# A minibinder for dihydroneopterin aldolase

The target is dihydroneopterin aldolase from Ideonella sakaiensis.

Target sequence: MSLPRPAMALPADPAAPPLAGPEGLDLVFIEGFVGHTVIGIHTSELHQPQPLVIDVCAGLPPLRACHSDAIGDTLDYGVLRERLQRLMAEHRVTLLEALAEQIATLALTEFGAHWVRVRVAKPRKFPDVSAVGVQIERRRAPAAPAGAATGTGQGAAAVLRLIGNGMVPGPSR

Starting binder: SHRRAELEAQREQYLQFHFTLEDVARWLQRQVEQAGGEEAEEFYRLYQRAQRLMAQARRKLEEVQYQLAQLQ

Every structure and binding effect here is a computed prediction, not a measurement.

## Contacts along both helices

True or false: the binder mutant F17L/V24I/Q65A binds less tightly than the parent sequence, meaning the best design so far.

Result: False; predicted binding is roughly equal, so the parent stays. In helix 1, L17 gives up target V159, while I24 keeps V159 but loses A156. In helix 2, A65 loses the hydrogen bond and packing with target T105 and only grazes Q102. The binder shifts, and its R49 and Q70 lose hydrogen bonds. The contacts do not explain why this costs so little.

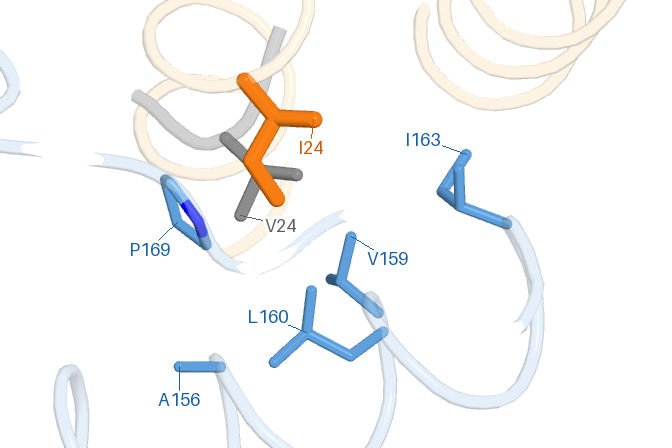
V24I near target A156, V159 and L160, with the old side chain gray, the new one orange and target residues blue. Throughout, dashed lines are the polar contacts of just the one model drawn; a bond that most other predictions lack is treated as absent in the text.

Is H18T/F43T worth synthesizing for tighter binding?

Result: No; it is predicted to bind far worse, with no reliable placement on the target. Binder H18, in helix 1, lies against target T109 and hydrogen-bonds to its backbone, while F43, in helix 2, covers target P169. Threonine may be too short for these jobs, but neither replacement is tested alone.

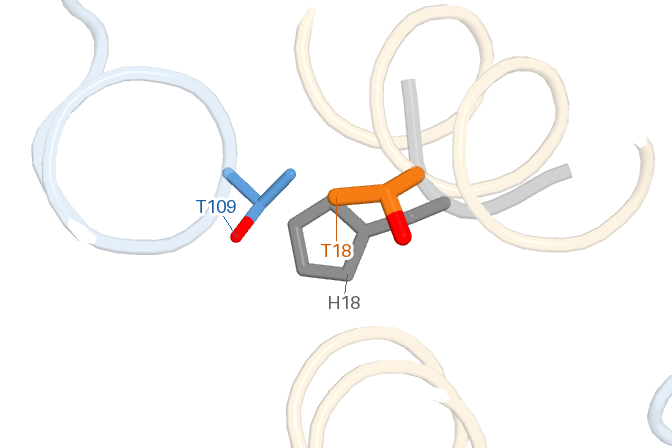
H18T beside target T109.

How does Y14V/V24T look for binding?

Result: Promising; predicted binding improves, and this mutant becomes the parent sequence. Both positions are in helix 1. Residue 14 has no lasting target contact before or after. T24, shaped like valine but bearing a hydroxyl, keeps target V159 and loses A156. Binder Q70 also loses its hydrogen bond to target R92, so the contacts leave the gain unexplained.

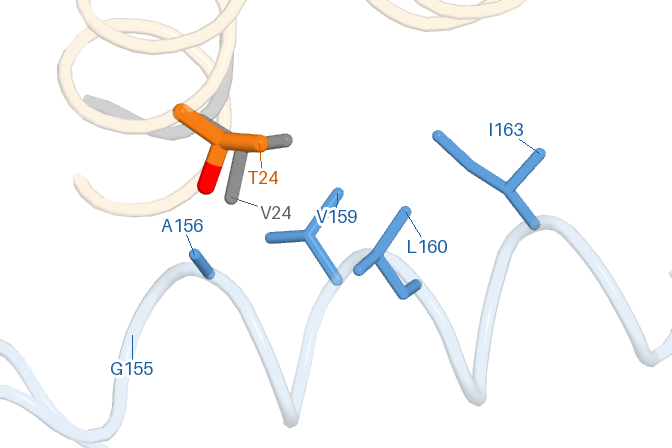
V24T near target A156, V159 and L160.

Should L61I/Q65L, both in helix 2, go into an affinity-maturation round?

Result: Yes; it is predicted to boost binding, and both replacements carry forward. Residue 61 only brushes target T105 and T109 either way. L65 gives up glutamine's hydrogen bond but still rests on target Q102 and T105, whose side-chain carbons may suit a nonpolar partner. Binder R11 also gains a salt bridge with target E101.

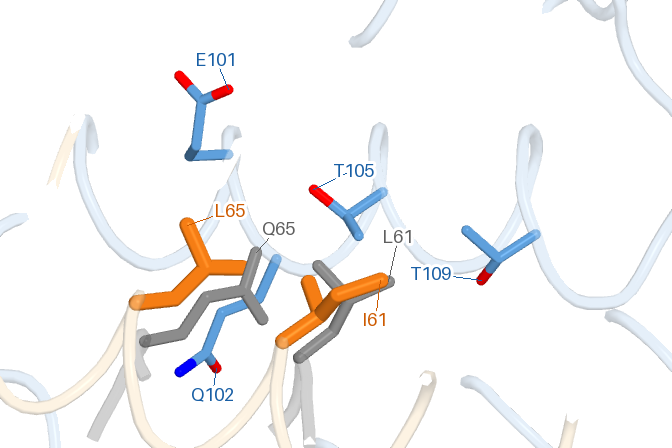
Q65L and L61I near target E101, Q102, T105 and T109.

## The hydrophobic stretch around target I163

Does R30E/R49E damage the interface?

Result: Yes; predicted binding suffers, and the parent stays. Residue 30, in helix 1, stays clear of the target. R49, in helix 2, lies along target I163 and hydrogen-bonds to its backbone, whereas E49 does neither. The binder moves, its F17 reaching I163 and its F19 and D23 engaging target R140, apparently without making up the difference. The loss cannot be assigned to R49E alone.

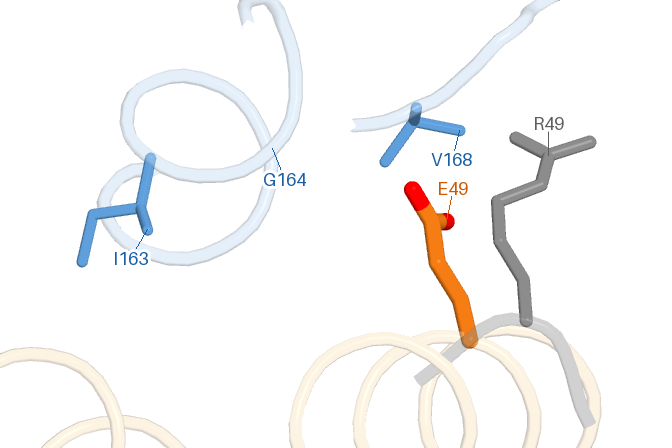
R49E near target I163, G164 and V168.

Which binds more strongly, L21M/L28M/F43M or the parent sequence?

Result: Neither; they are predicted to be about equivalent, and the parent is kept. As the binder shifts, residue 21 in helix 1 trades target V159 for L162 and I163, and residue 28 grazes V159 and I163 instead of L160. M43 lets go of target P169, and binder R11 nears the like-charged target R138. This greasy stretch seems to accept several arrangements of nonpolar side chains.

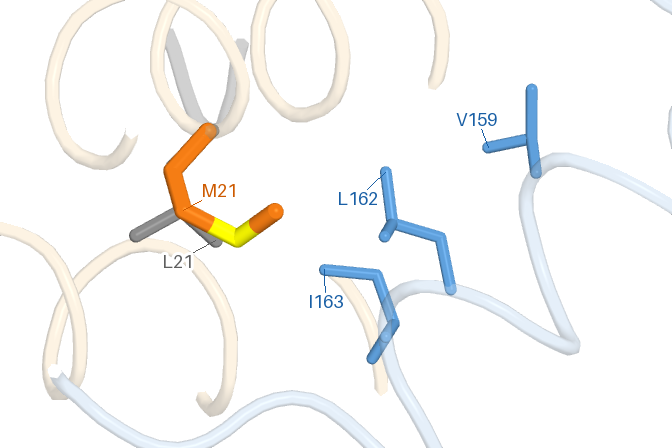
L21M near target V159, L162 and I163.

## Around target T109 and R140

True or false: F19E/T24Y/E62D binds less tightly than the parent sequence.

Result: True; predicted binding falls sharply, and no dependable complex emerges. In helix 1, F19 nestles against target L108, T109 and R140, a fit that a charged glutamate probably cannot copy. T24 hydrogen-bonds to the backbone of target A156 in this parent and touches V159 and L160, where tyrosine adds much bulk. Shortening E62, in helix 2, may strain its salt bridge with target R83. Any of these could contribute.

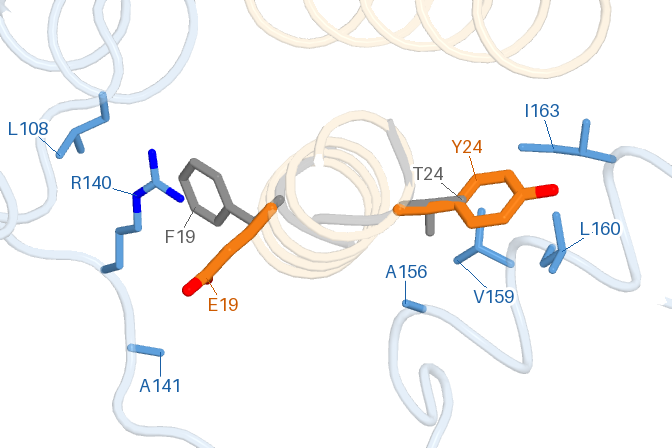
T24Y and F19E, laid onto the parent's pose, near target L108, R140, A156 and L160.

Is H18Q/T20F, in helix 1, worth making for tighter binding?

Result: No; it is expected to bind far worse, and its position on the target is uncertain. Glutamine can donate a hydrogen bond but lacks the ring that H18 sets against target T109. Phenylalanine may crowd target V159, which the small T20 touches. Both mutants lacking H18 fare badly, though each carries another replacement.

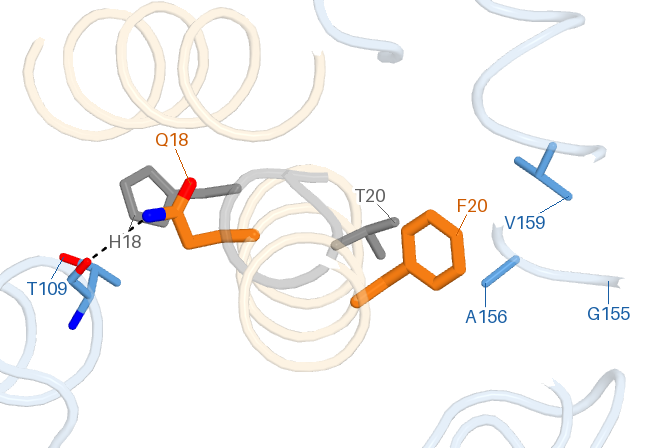
T20F and H18Q near target T109, A156 and V159.

How does F19G/L65F look for binding?

Result: Very poor; predicted binding deteriorates greatly, with no trustworthy binding mode. Glycine removes the ring that meets target L108, T109 and R140, and it tends to weaken helices. F65 may be too large for leucine's place on target Q102 and T105. Again the loss of F19 accompanies a large drop, without being isolated.

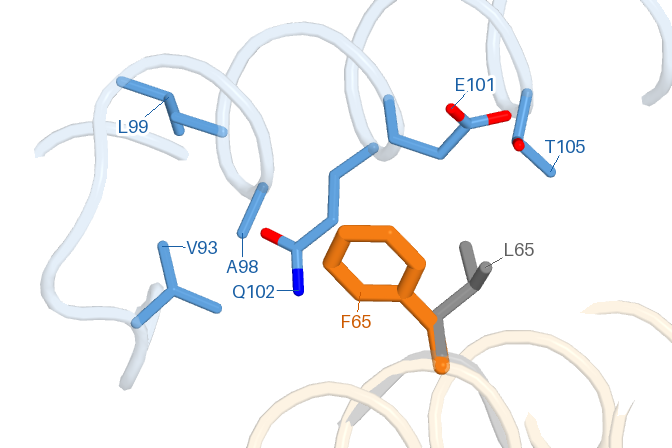
L65F, laid onto the parent's pose, near target V93, Q102 and T105.

## The start of helix 1 and the patch at target L160

Should R11K/V14Y go into an affinity-maturation round?

Result: Yes; modelled binding improves, making this the parent sequence. K11 keeps the positive charge and the salt bridge with target E101. Y14 restores the starting residue and still has no persistent target contact. The binder shifts, but these contacts do not explain the gain. Position 14 has now changed in both directions within improved mutants, a warning against crediting every replacement.

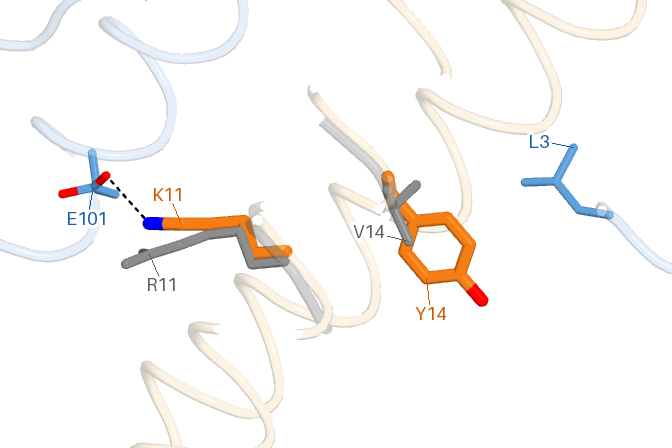
R11K and V14Y with target L3 and E101.

Does L28K/K60N damage the interface?

Result: Yes; predicted binding suffers severely, and the binder finds no convincing placement. L28, in helix 1, rests on target L160 in this parent. Methionine was tolerated here, so placing a charge against a hydrocarbon surface is a plausible cause. K60 has no regular target contact, although asparagine could weaken helix 2.

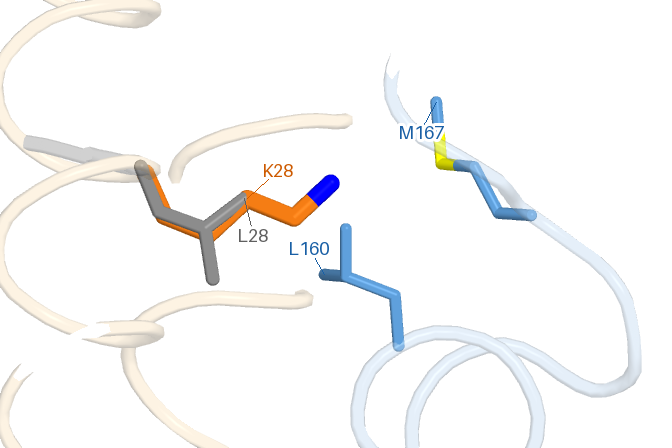
L28K, laid onto the parent's pose, near target L160 and M167.

Which binds more strongly, T24V/R49E or the parent sequence?

Result: Neither; the predictions are about level, so the parent remains. V24 adds target A156 and V159 to threonine's contact with L160. E49 loses the backbone hydrogen bond to target I163 but this time still lies against that residue. In the shifted complex, binder L53 gains target V168 and binder A69 loses target V93. The R49 hydrogen bond therefore seems dispensable in this setting.

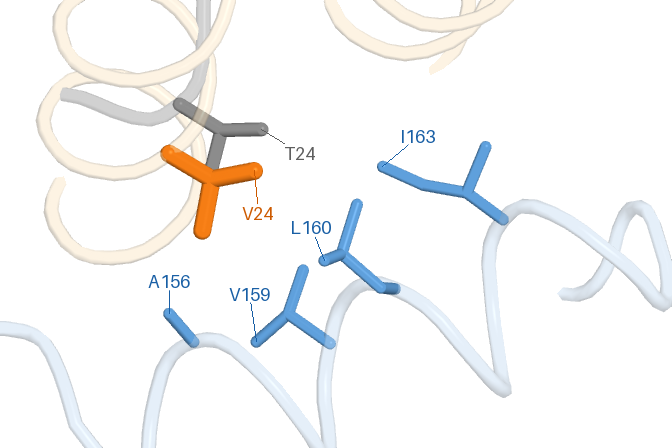
T24V near target A156, V159, L160 and I163.

## The R92 loop and the interface edges

True or false: Q10E/E12Q/Q70A binds less tightly than the parent sequence.

Result: False; it is predicted to bind more tightly and becomes the parent. Early in helix 1, residue 10 stays off the target and residue 12 stops grazing target A141. Near the end of helix 2, A70 drops a faint contact with target R92. The binder shifts, and although its A69 leaves target V93, its Y66 gains hydrogen bonds to target Q102 and the R92 backbone. The benefit may thus be indirect.

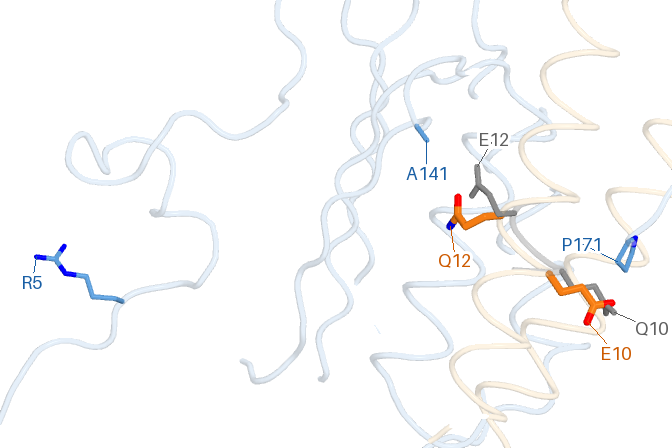
Q10E and E12Q with target R5, A141 and P171.

Is T24F/Y66Q worth synthesizing for tighter binding?

Result: No; it is predicted to bind worse, and the parent stays. F24 touches target A156 and L160 as threonine does, while the binder shifts and its W27 reaches target T152 and G153. Q66 keeps its hydrogen bond and packing with target R92 but loses V93 and Q102. Tyrosine's broad ring and hydroxyl probably span this site better, though F24 may share the cost.

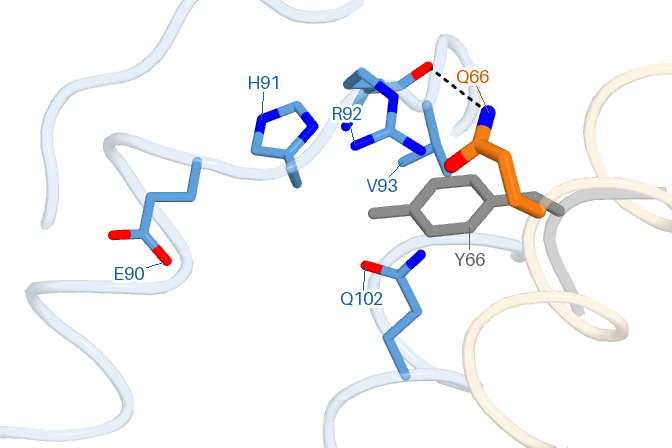
Y66Q near target R92, V93 and Q102.

How does E22V/L46V look for binding?

Result: Poor; computed binding declines, and neither replacement is kept. V22, in helix 1, cannot form glutamate's salt bridge with target R140, which binder D23 takes over as the binder shifts. In helix 2, residue 46 moves from target L160 to I163, G164 and M167. Binder W27 and E42 gain target P169 and M167, respectively, so new contacts need not mean a better fit.

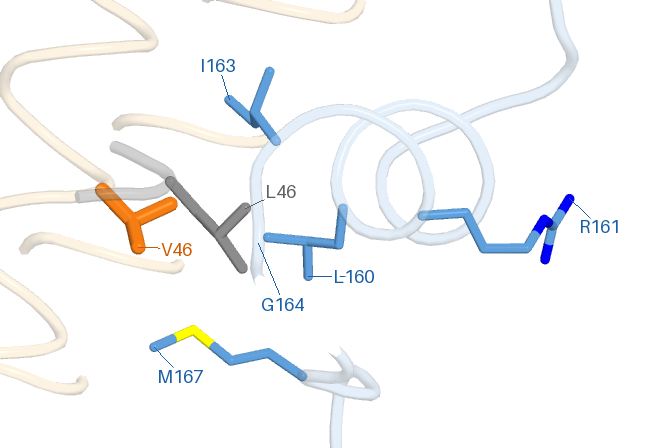
L46V near target L160, I163, G164 and M167.

Should Q16L/R26W/Q56F go into an affinity-maturation round?

Result: No; it is predicted to undermine binding badly, leaving no credible bound arrangement. Q16 in helix 1 and Q56 in helix 2 have no stable target contacts, and binder R26 sits near the like-charged target R64. Removing that repulsion sounds helpful, so the contacts do not explain the drop. Three more hydrophobic side chains might disturb the binder's own surface.

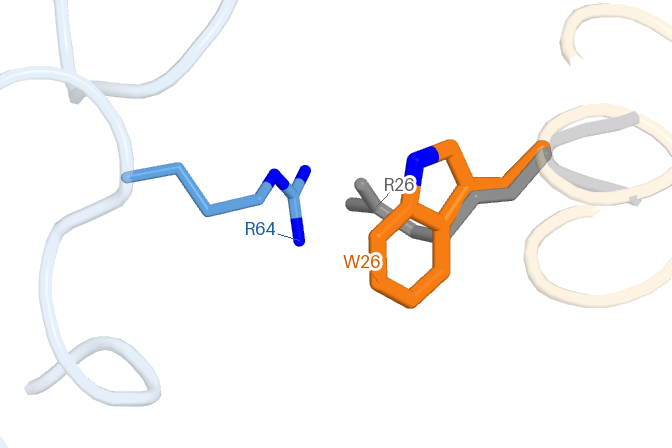
R26W, laid onto the parent's pose, beside target R64.

## What the target asks of a binder

The best design carries Q10E, R11K, E12Q, V24T, L61I, Q65L and Q70A. It ranks far above the start in predicted binding, with a confidently modelled interface.

Final binder: SHRRAELEAEKQQYLQFHFTLEDTARWLQRQVEQAGGEEAEEFYRLYQRAQRLMAQARRKIEEVLYQLAALQ

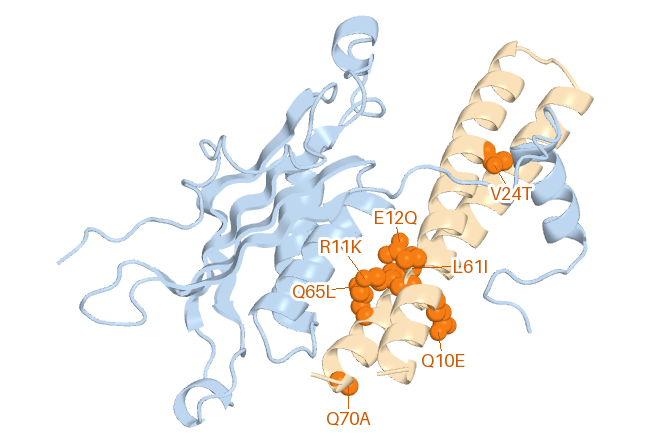
The final complex, with the target pale blue, the binder pale orange and changed side chains as orange spheres.

On helix 1, the predictions favor a positive residue at 11 for target E101 and an acid at 22 for target R140. They also favor histidine at 18 against target T109, phenylalanine at 19 against target L108, T109 and R140, and a compact threonine or valine at 24 beside target A156 and L160.

On helix 2, they favor leucines at 46 and 53 for target L160 and I163, leucine at 65 on target Q102 and T105, and tyrosine at 66 spanning target R92, V93 and Q102. Binder R58 rests on target T109 and E110, but is never varied.

The predictions argue against replacing binder H18 or F19, putting aromatic bulk at 20, 24 or 65, charging position 28, or making 16, 26 and 56 hydrophobic together. Because every mutant combines replacements, each preference remains an inference.